The target is an amino acid kinase family protein from Planctomycetota.

Target sequence: MRRVIKIGGSLLLRDALSDSIQAWAVRQPPAQTIGIVGGGELIDAVRRLDAAFPSPSSWLHWQCVGLLRTTFEWLAPQLSGWHIESTPEQFERLRRFPECHHHLVAVDAFYHAATPSPLPEDWTTTTDAIAGWLSILIGADELVLLKSCDVDTSRSLSELARQGVVDAALPMLADRLPPVRFVNLAAEADR

Starting minibinder sequence: MSLRQKVFLFIIIAYLFGDDPDSEEFDKEIKKFLKKFRKIEEKGDDDELFKLFLKFYEKFFKK

Structure prediction before any mutation:
């Protein structure tokens, strides 16, 4: 079983984040778990800069992907026992050898300007949509979006995207996505 | 983290925490540095990136 998880960037400043991720992961059915990290406040800052001083969308999209290394490198040392995958070669190895380990993967190990992707290179595509693409790329059995708030799961991905809960590009992948699950990790930390 | 990522991050930080982020003069300077950053990053010239960083630092952090 393969599970892609996206660690929502809004979670990154929580003191007990690493403990919450570890406790949640241990409660899940055994799977190769492949995690990526959102940009959080860092990417919000880029949105503000771009609103004030517009840049070409494709150029800025790839600058943002590069900045995701920063949140990745900040979280990685806190996830004791996780395999840290920062290169394309390391990513390819985990694809070929699906052992039930927990992996944190740098986004630019599998997603950069030279790689084929159906995702638009603009603000409709941030880490939610990239996690969706990753789940397709590796044939994951589920995609889990770790959030800091509850999500109304009675709504479709398209409805959630219109409300800004997920990336607008994520519903574009809907017919190829594995089952998608939302987890409020802030509520899990209260347990 | 590459030099270009560090310089881009520095521009973002300066924008968020600059002395007067709402002033027209500050906005004009941020826009100018961002435009130069895009041109230099396209060429991959690390020496020019470092010069841009020093210019930006002197403009916003040195009195």
């Amino acid at each position: 079983m393969r599970r892609v998880i996206k660690i929502g960037g809004s979670l990154l400043l929580r003191d007990a984040l690493s403990d919450s991720i570890q406790a949640w992961a241990v409660r899940q059915p055994p799977a190769q778990t492949i995690g990526i990290v959102g940009g959080g406040e860092l990417i919000d800052a880029v949105r503000r800069l771009d609103a004030a001083f517009p840049s070409p969308s494709s150029w800025l999209h790839w600058q943002c992907v590069g900045l995701l290394r920063t949140t990745f490198e900040w979280l990685a040392p806190q996830l004791s026992g996780w395999h840290i995958e920062s290169t394309p070669e390391q990513f390819e190895r985990l694809r070929r050898f699906p052992e039930c380990h927990h992996h944190l993967v740098a986004v630019d190990a599998f997603y950069h300007a030279a790689t084929p992707s159906p995702l638009p290179e603009d603000w409709t595509t941030t880490t939610d949509a990239i996690a969706g693409w990753l789940s397709i790329l590796i044939g994951a059995d589920e995609l889990v979006l770790l959030k800091s708030c509850d999500v109304d799961t009675s709504r479709s991905l398209s409805e959630l995207a219109r409300q800004g809960v997920v990336d607008a590009a994520l519903p574009m992948l809907a017919d190829r996505l594995p089952p998608v699950r939302f987890v409020n990790l802030a509520a899990e930390a209260d347990r | 983290m590459s030099l270009r990522q560090k310089v881009f991050l520095f521009i973002i930080i300066a924008y968020l925490f600059g002395d007067d982020p709402d002033s027209e003069e500050f906005d004009k300077e941020i826009k100018k540095f961002l435009k130069k950053f895009r041109k230099i990053e396209e060429k991959g010239d690390d020496d020019e990136l470092f010069k841009l960083f020093l210019k930006f630092y002197e403009k916003f952090f040195k009195k």

All structures and all effects on binding described here are computed, not measured.

## Leu34Met

Leu34, in the binder's second helix, rests against target Leu49. What is the expected effect of Leu34Met on binding?

Prediction: Little or none is expected. Methionine keeps the contact and also reaches target Trp59, apparently without benefit. The starting sequence remains the working design.

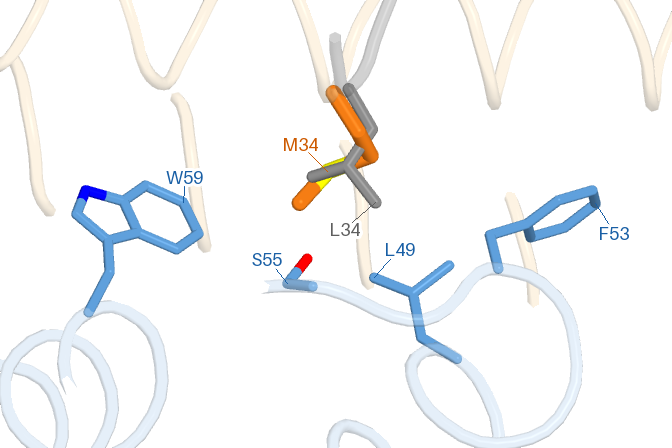
Leu34Met, with the old side chain gray, the new one orange, and target Leu49, Phe53 and Trp59 blue. These views use one predicted model apiece and draw its polar contacts as dashes; the text counts only contacts that most of the models share.

## Phe8Tyr/Leu9Lys

In the binder's first helix, Phe8 nestles against target Val46, Gln63 and Leu67, while Leu9 grazes target Leu42 and Leu67. Does Phe8Tyr/Leu9Lys tighten or loosen the modelled complex?

Prediction: It loosens it greatly, and the pair is dropped. No reliable binding arrangement emerges. A hydroxyl and a charge may both be costly beside this largely nonpolar surface, but their effects cannot be separated.

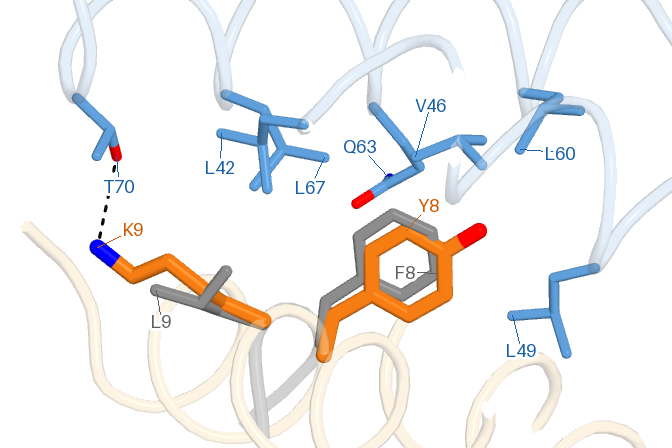
Phe8Tyr/Leu9Lys near target Leu42, Val46, Gln63 and Leu67.

## Arg38Lys

Binder Arg38, in the second helix, hydrogen-bonds to target Ser55 and lies against Pro56 and Trp59. Is binding preserved, improved or reduced following Arg38Lys?

Prediction: Computed binding is reduced, so arginine stays. The variant's placement is uncertain, but positive charge alone seems insufficient. Lysine lacks arginine's flat guanidinium group, which can both stack and donate hydrogen bonds.

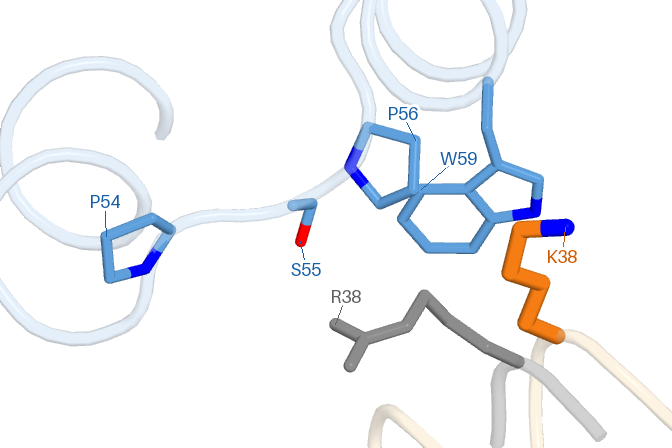
Arg38Lys beside target Ser55, Pro56 and Trp59.

## Ile30Leu/Glu41Gln/Glu58Asn

On the binder's second helix, Ile30 touches target Phe53, and Glu41 hydrogen-bonds to target Trp59 and Gln63. Glu58, on its third, has no lasting target contact. What happens to affinity with Ile30Leu/Glu41Gln/Glu58Asn?

Prediction: Modelled affinity holds about steady, and the working design is unchanged. Leu30 and Gln41 keep the same partners, and Asn58 has none. Binder Phe8 and Leu9 gain contacts with target Trp59 and Leu67 respectively, while binder Leu34 loses target Leu49, so effects may cancel.

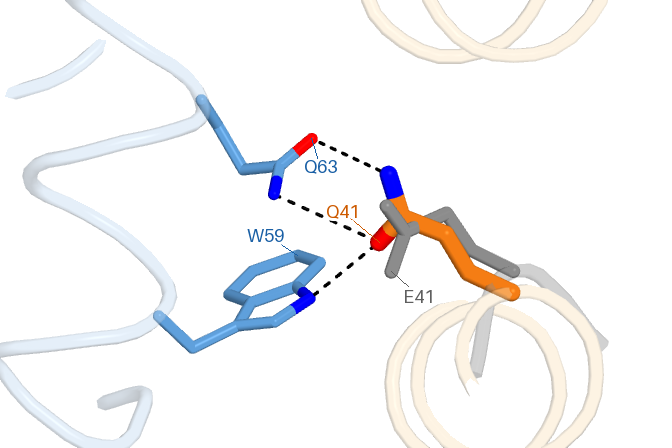
Glu41Gln with target Trp59 and Gln63.

## Phe37Tyr/Glu41His

Binder Phe37 leans on target Trp59, one helical turn from Glu41 and its hydrogen bonds to target Trp59 and Gln63. How is Phe37Tyr/Glu41His expected to affect binding?

Prediction: It is expected to diminish binding, and is set aside. The new contacts are uncertain. Histidine may be unable to reproduce both hydrogen bonds, though tyrosine's hydroxyl could also be responsible.

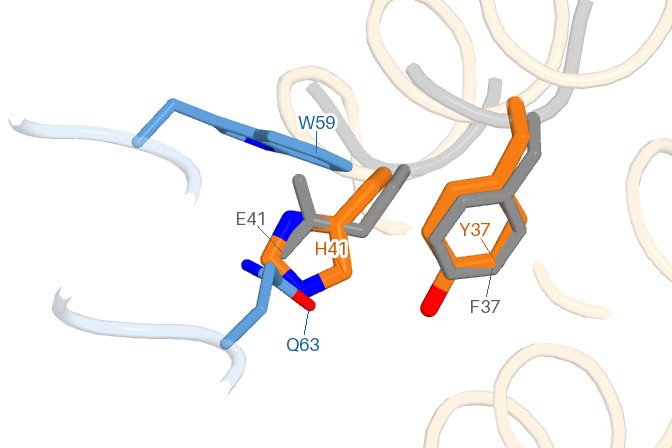
Phe37Tyr/Glu41His with target Trp59 and Gln63.

## Arg38Glu

Binder Arg38 still engages target Ser55, Pro56 and Trp59. In the model, does the charge reversal Arg38Glu tighten or loosen the complex?

Prediction: The modelled complex loosens sharply, with no dependable geometry, and arginine is retained. Together with the lysine variant, this suggests that arginine's shape matters and that a shorter, negative side chain compounds the loss.

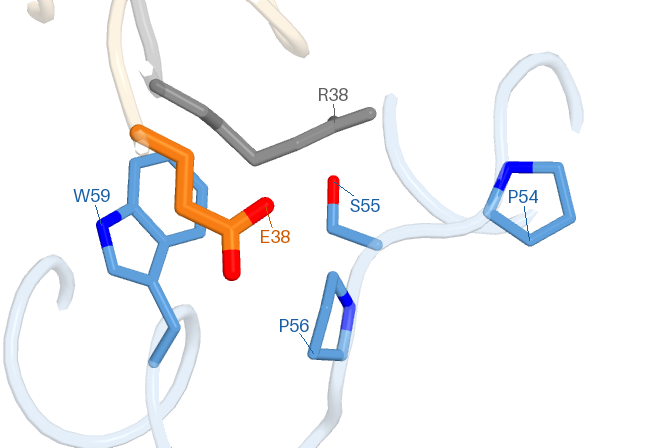
Arg38Glu beside target Ser55, Pro56 and Trp59.

## Leu16Asn

Leu16, late in the binder's first helix, touches target Ala45. Does Leu16Asn preserve, improve or reduce binding?

Prediction: Computed binding improves, and Asn16 joins the working design. It still touches target Ala45, and adds hydrogen bonds to that residue's backbone and to target Arg48. Binder Phe8 also picks up target Trp59. The amide probably helps by satisfying polar partners that leucine cannot.

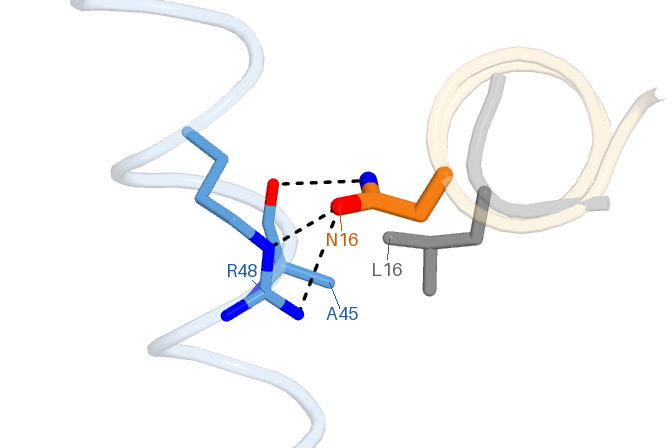
Leu16Asn with target Ala45 and Arg48.

## Gln5Arg/Ile12Val

Along the binder's first helix, Gln5 sits against target Gly66, and Ile12 against target Ala45 and Val46. What happens to affinity when Gln5Arg/Ile12Val is introduced?

Prediction: Modelled affinity rises, and both mutations carry forward. The smaller Val12 keeps both contacts. Arg5 still meets target Gly66 and forms a salt bridge with target Asp108, though it nears the positive target Arg69. The bridge may explain the gain, but neither mutation is tested alone.

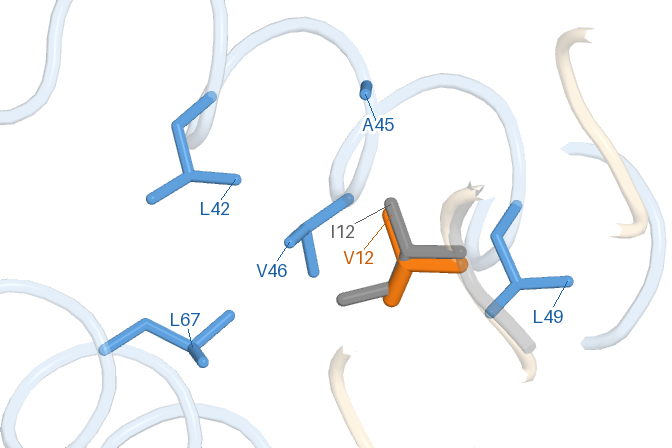
Ile12Val among target Leu42, Ala45, Val46 and Leu49.

## Phe8Val

Binder Phe8 now sits among target Val46, Trp59, Leu60, Gln63 and Leu67. What effect on binding should we expect from Phe8Val?

Prediction: A large loss is expected, so Phe8 stays. The variant cannot be placed with confidence. Valine is nonpolar too, but probably far too small to fill the ring's space.

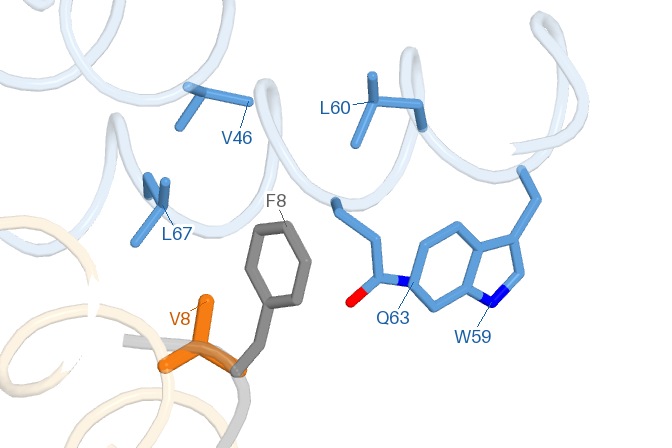
Phe8Val among target Val46, Trp59, Leu60, Gln63 and Leu67.

## Ile30Phe/Arg38Ile

Binder Ile30 contacts target Phe53, while binder Arg38 holds target Ser55, Pro56 and Trp59. Is the modelled complex tighter or looser with Ile30Phe/Arg38Ile?

Prediction: It is much looser, and both mutations are discarded. Phe30 touches target Leu49 and Phe53, but Ile38 retains only Trp59, which binder Glu42 now also meets. Binder Tyr15 and Leu34 lose target Arg48 and Leu49 respectively. Earlier variants make losing arginine a likely cause, though Phe30 may contribute.

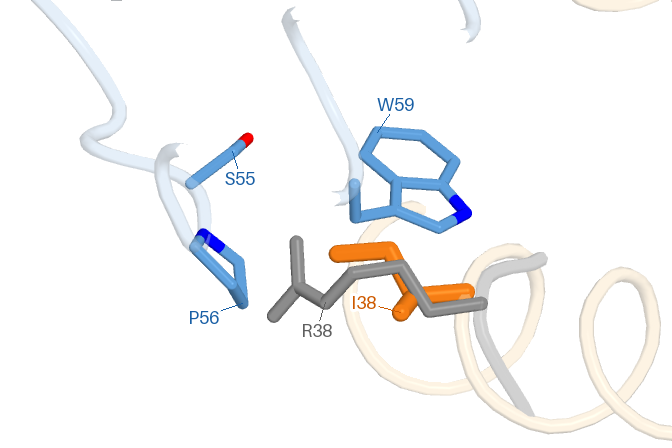
Arg38Ile with target Ser55, Pro56 and Trp59.

## Lys6Phe/Glu41Gln/Glu48Gly

Binder Lys6 and Glu48, in the first and third helices, make no persistent target contact, whereas Glu41 bonds to target Trp59 and Gln63. Is binding preserved, improved or reduced after Lys6Phe/Glu41Gln/Glu48Gly?

Prediction: Computed binding improves, and all three enter the working design. Gln41 keeps both hydrogen bonds, while Phe6 and Gly48 remain unengaged. Binder Arg5 trades target Gly66 and Asp108 for packing against Leu67 and Arg69 and a hydrogen bond to Thr70, and its charge no longer crowds that of Arg69. This shift may help, but no single mutation can be credited.

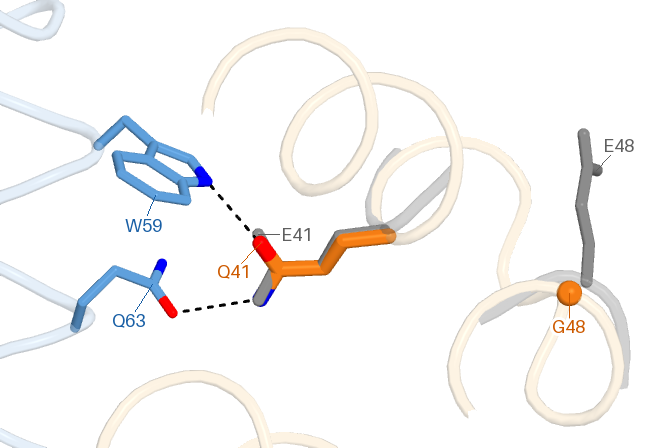
Glu41Gln/Glu48Gly, shown with target Trp59 and Gln63.

## Asn16Gln/Leu34Phe

Binder Asn16 bonds to target Arg48 and the Ala45 backbone, and binder Leu34 touches target Leu49. How does affinity respond to Asn16Gln/Leu34Phe?

Prediction: Modelled affinity falls steeply, and neither is kept. Gln16 holds Arg48 but loses Ala45, while Phe34 adds target Trp59. Binder Tyr15 and Arg38 lose target Arg48 and Ser55 respectively, and binder Arg5 again nears the charge of target Arg69. Either larger side chain may disturb the fit.

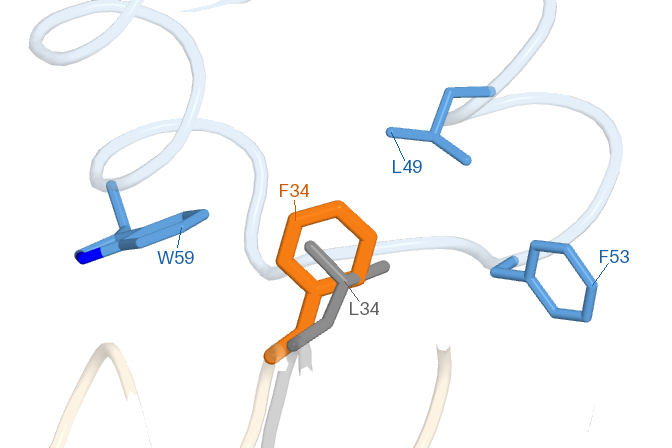
Leu34Phe with target Leu49, Phe53 and Trp59.

## Ile30Leu

Binder Ile30 lies against Phe53 in a target loop. What is Ile30Leu alone expected to do to binding?

Prediction: It is expected to weaken binding, so Ile30 stays. Leucine keeps Phe53, but binder Leu34 loses target Leu49, and binder Arg38 its bond to target Ser55. Different branching may shift the helix. In the earlier, neutral variant containing Leu30, other sequence differences may have masked this cost.

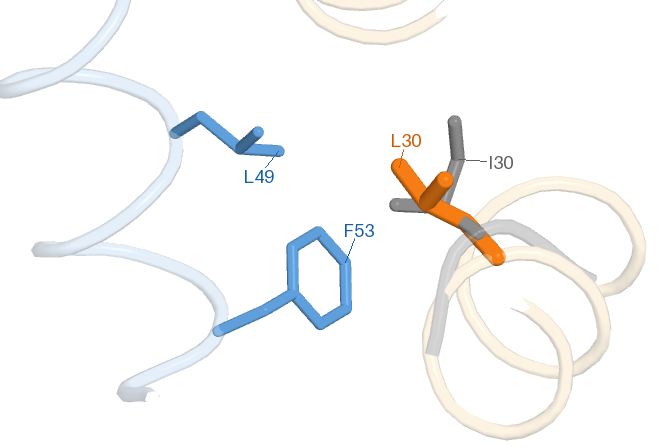
Ile30Leu with target Leu49 and Phe53.

## Lys63Gln

Lys63, at the binder's C-terminus, has no stable partner on the target. Does Lys63Gln tighten or loosen the complex?

Prediction: Neither; the modelled complex is about as tight, and the working design keeps lysine. Glutamine finds no partner either, which probably explains the indifference.

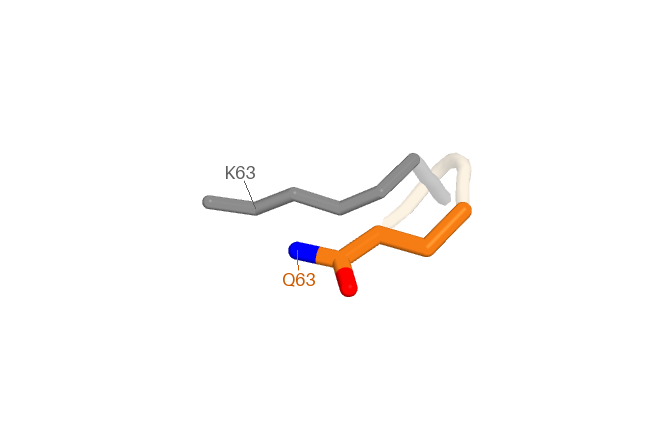
Lys63Gln, with no target residue near enough to draw.

## Asp27Lys/Phe37His/Lys43Ala

In the binder's second helix, Asp27 touches target Phe53, Phe37 touches target Trp59, and Lys43 has no regular target contact. What happens to affinity with Asp27Lys/Phe37His/Lys43Ala?

Prediction: Computed affinity falls, and the variant is dropped. The mutated positions keep their contact patterns, but binder Arg38 and Gln41 lose their bonds to target Ser55 and Trp59 respectively, and binder Arg5 approaches the charge of target Arg69. The more polar histidine may support Trp59 less well, although its effect is not isolated.

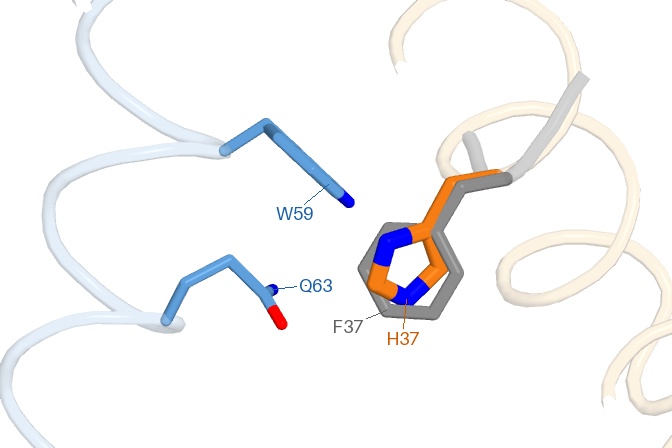
Phe37His with target Trp59 and Gln63.

## What the predictions favor

The best design carries Gln5Arg/Lys6Phe/Ile12Val/Leu16Asn/Glu41Gln/Glu48Gly. It is predicted to bind far better than the start, through a confidently modelled interface.

Final sequence: MSLRRFVFLFIVIAYNFGDDPDSEEFDKEIKKFLKKFRKIQEKGDDDGLFKLFLKFYEKFFKK

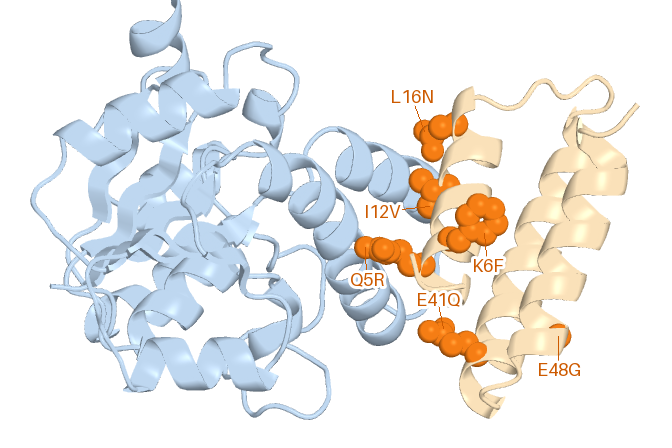
The final complex, with the target pale blue, the binder pale orange and the mutated side chains as orange spheres.

On the binder's first helix, the predictions favor a nonpolar core with polar ends. Phe8 fills the space among target Val46, Trp59, Leu60, Gln63 and Leu67, flanked by binder Leu9 and Val12, while Tyr15 covers target Arg48, Leu49, Ala52 and Phe53. At one end, the short amide of Asn16 bonds to target Ala45 and Arg48. At the other, Arg5 bonds to target Thr70 and, in the final model, forms a salt bridge with target Glu73.

On the second helix, they favor Ile30 and Leu34 against target Phe53 and Leu49, Phe37 against target Trp59, and Arg38 spanning target Ser55, Pro56 and Trp59. Position 41 suits glutamine or glutamate, which hydrogen-bond to target Trp59 and Gln63.

The predictions argue most directly against shrinking Phe8, replacing Arg38 or swapping Ile30 for leucine. Less certainly, since these mutations come in combinations, they disfavor added polarity at binder positions 8, 9 and 37, histidine at 41, a longer amide at 16 and an aromatic ring at 30 or 34.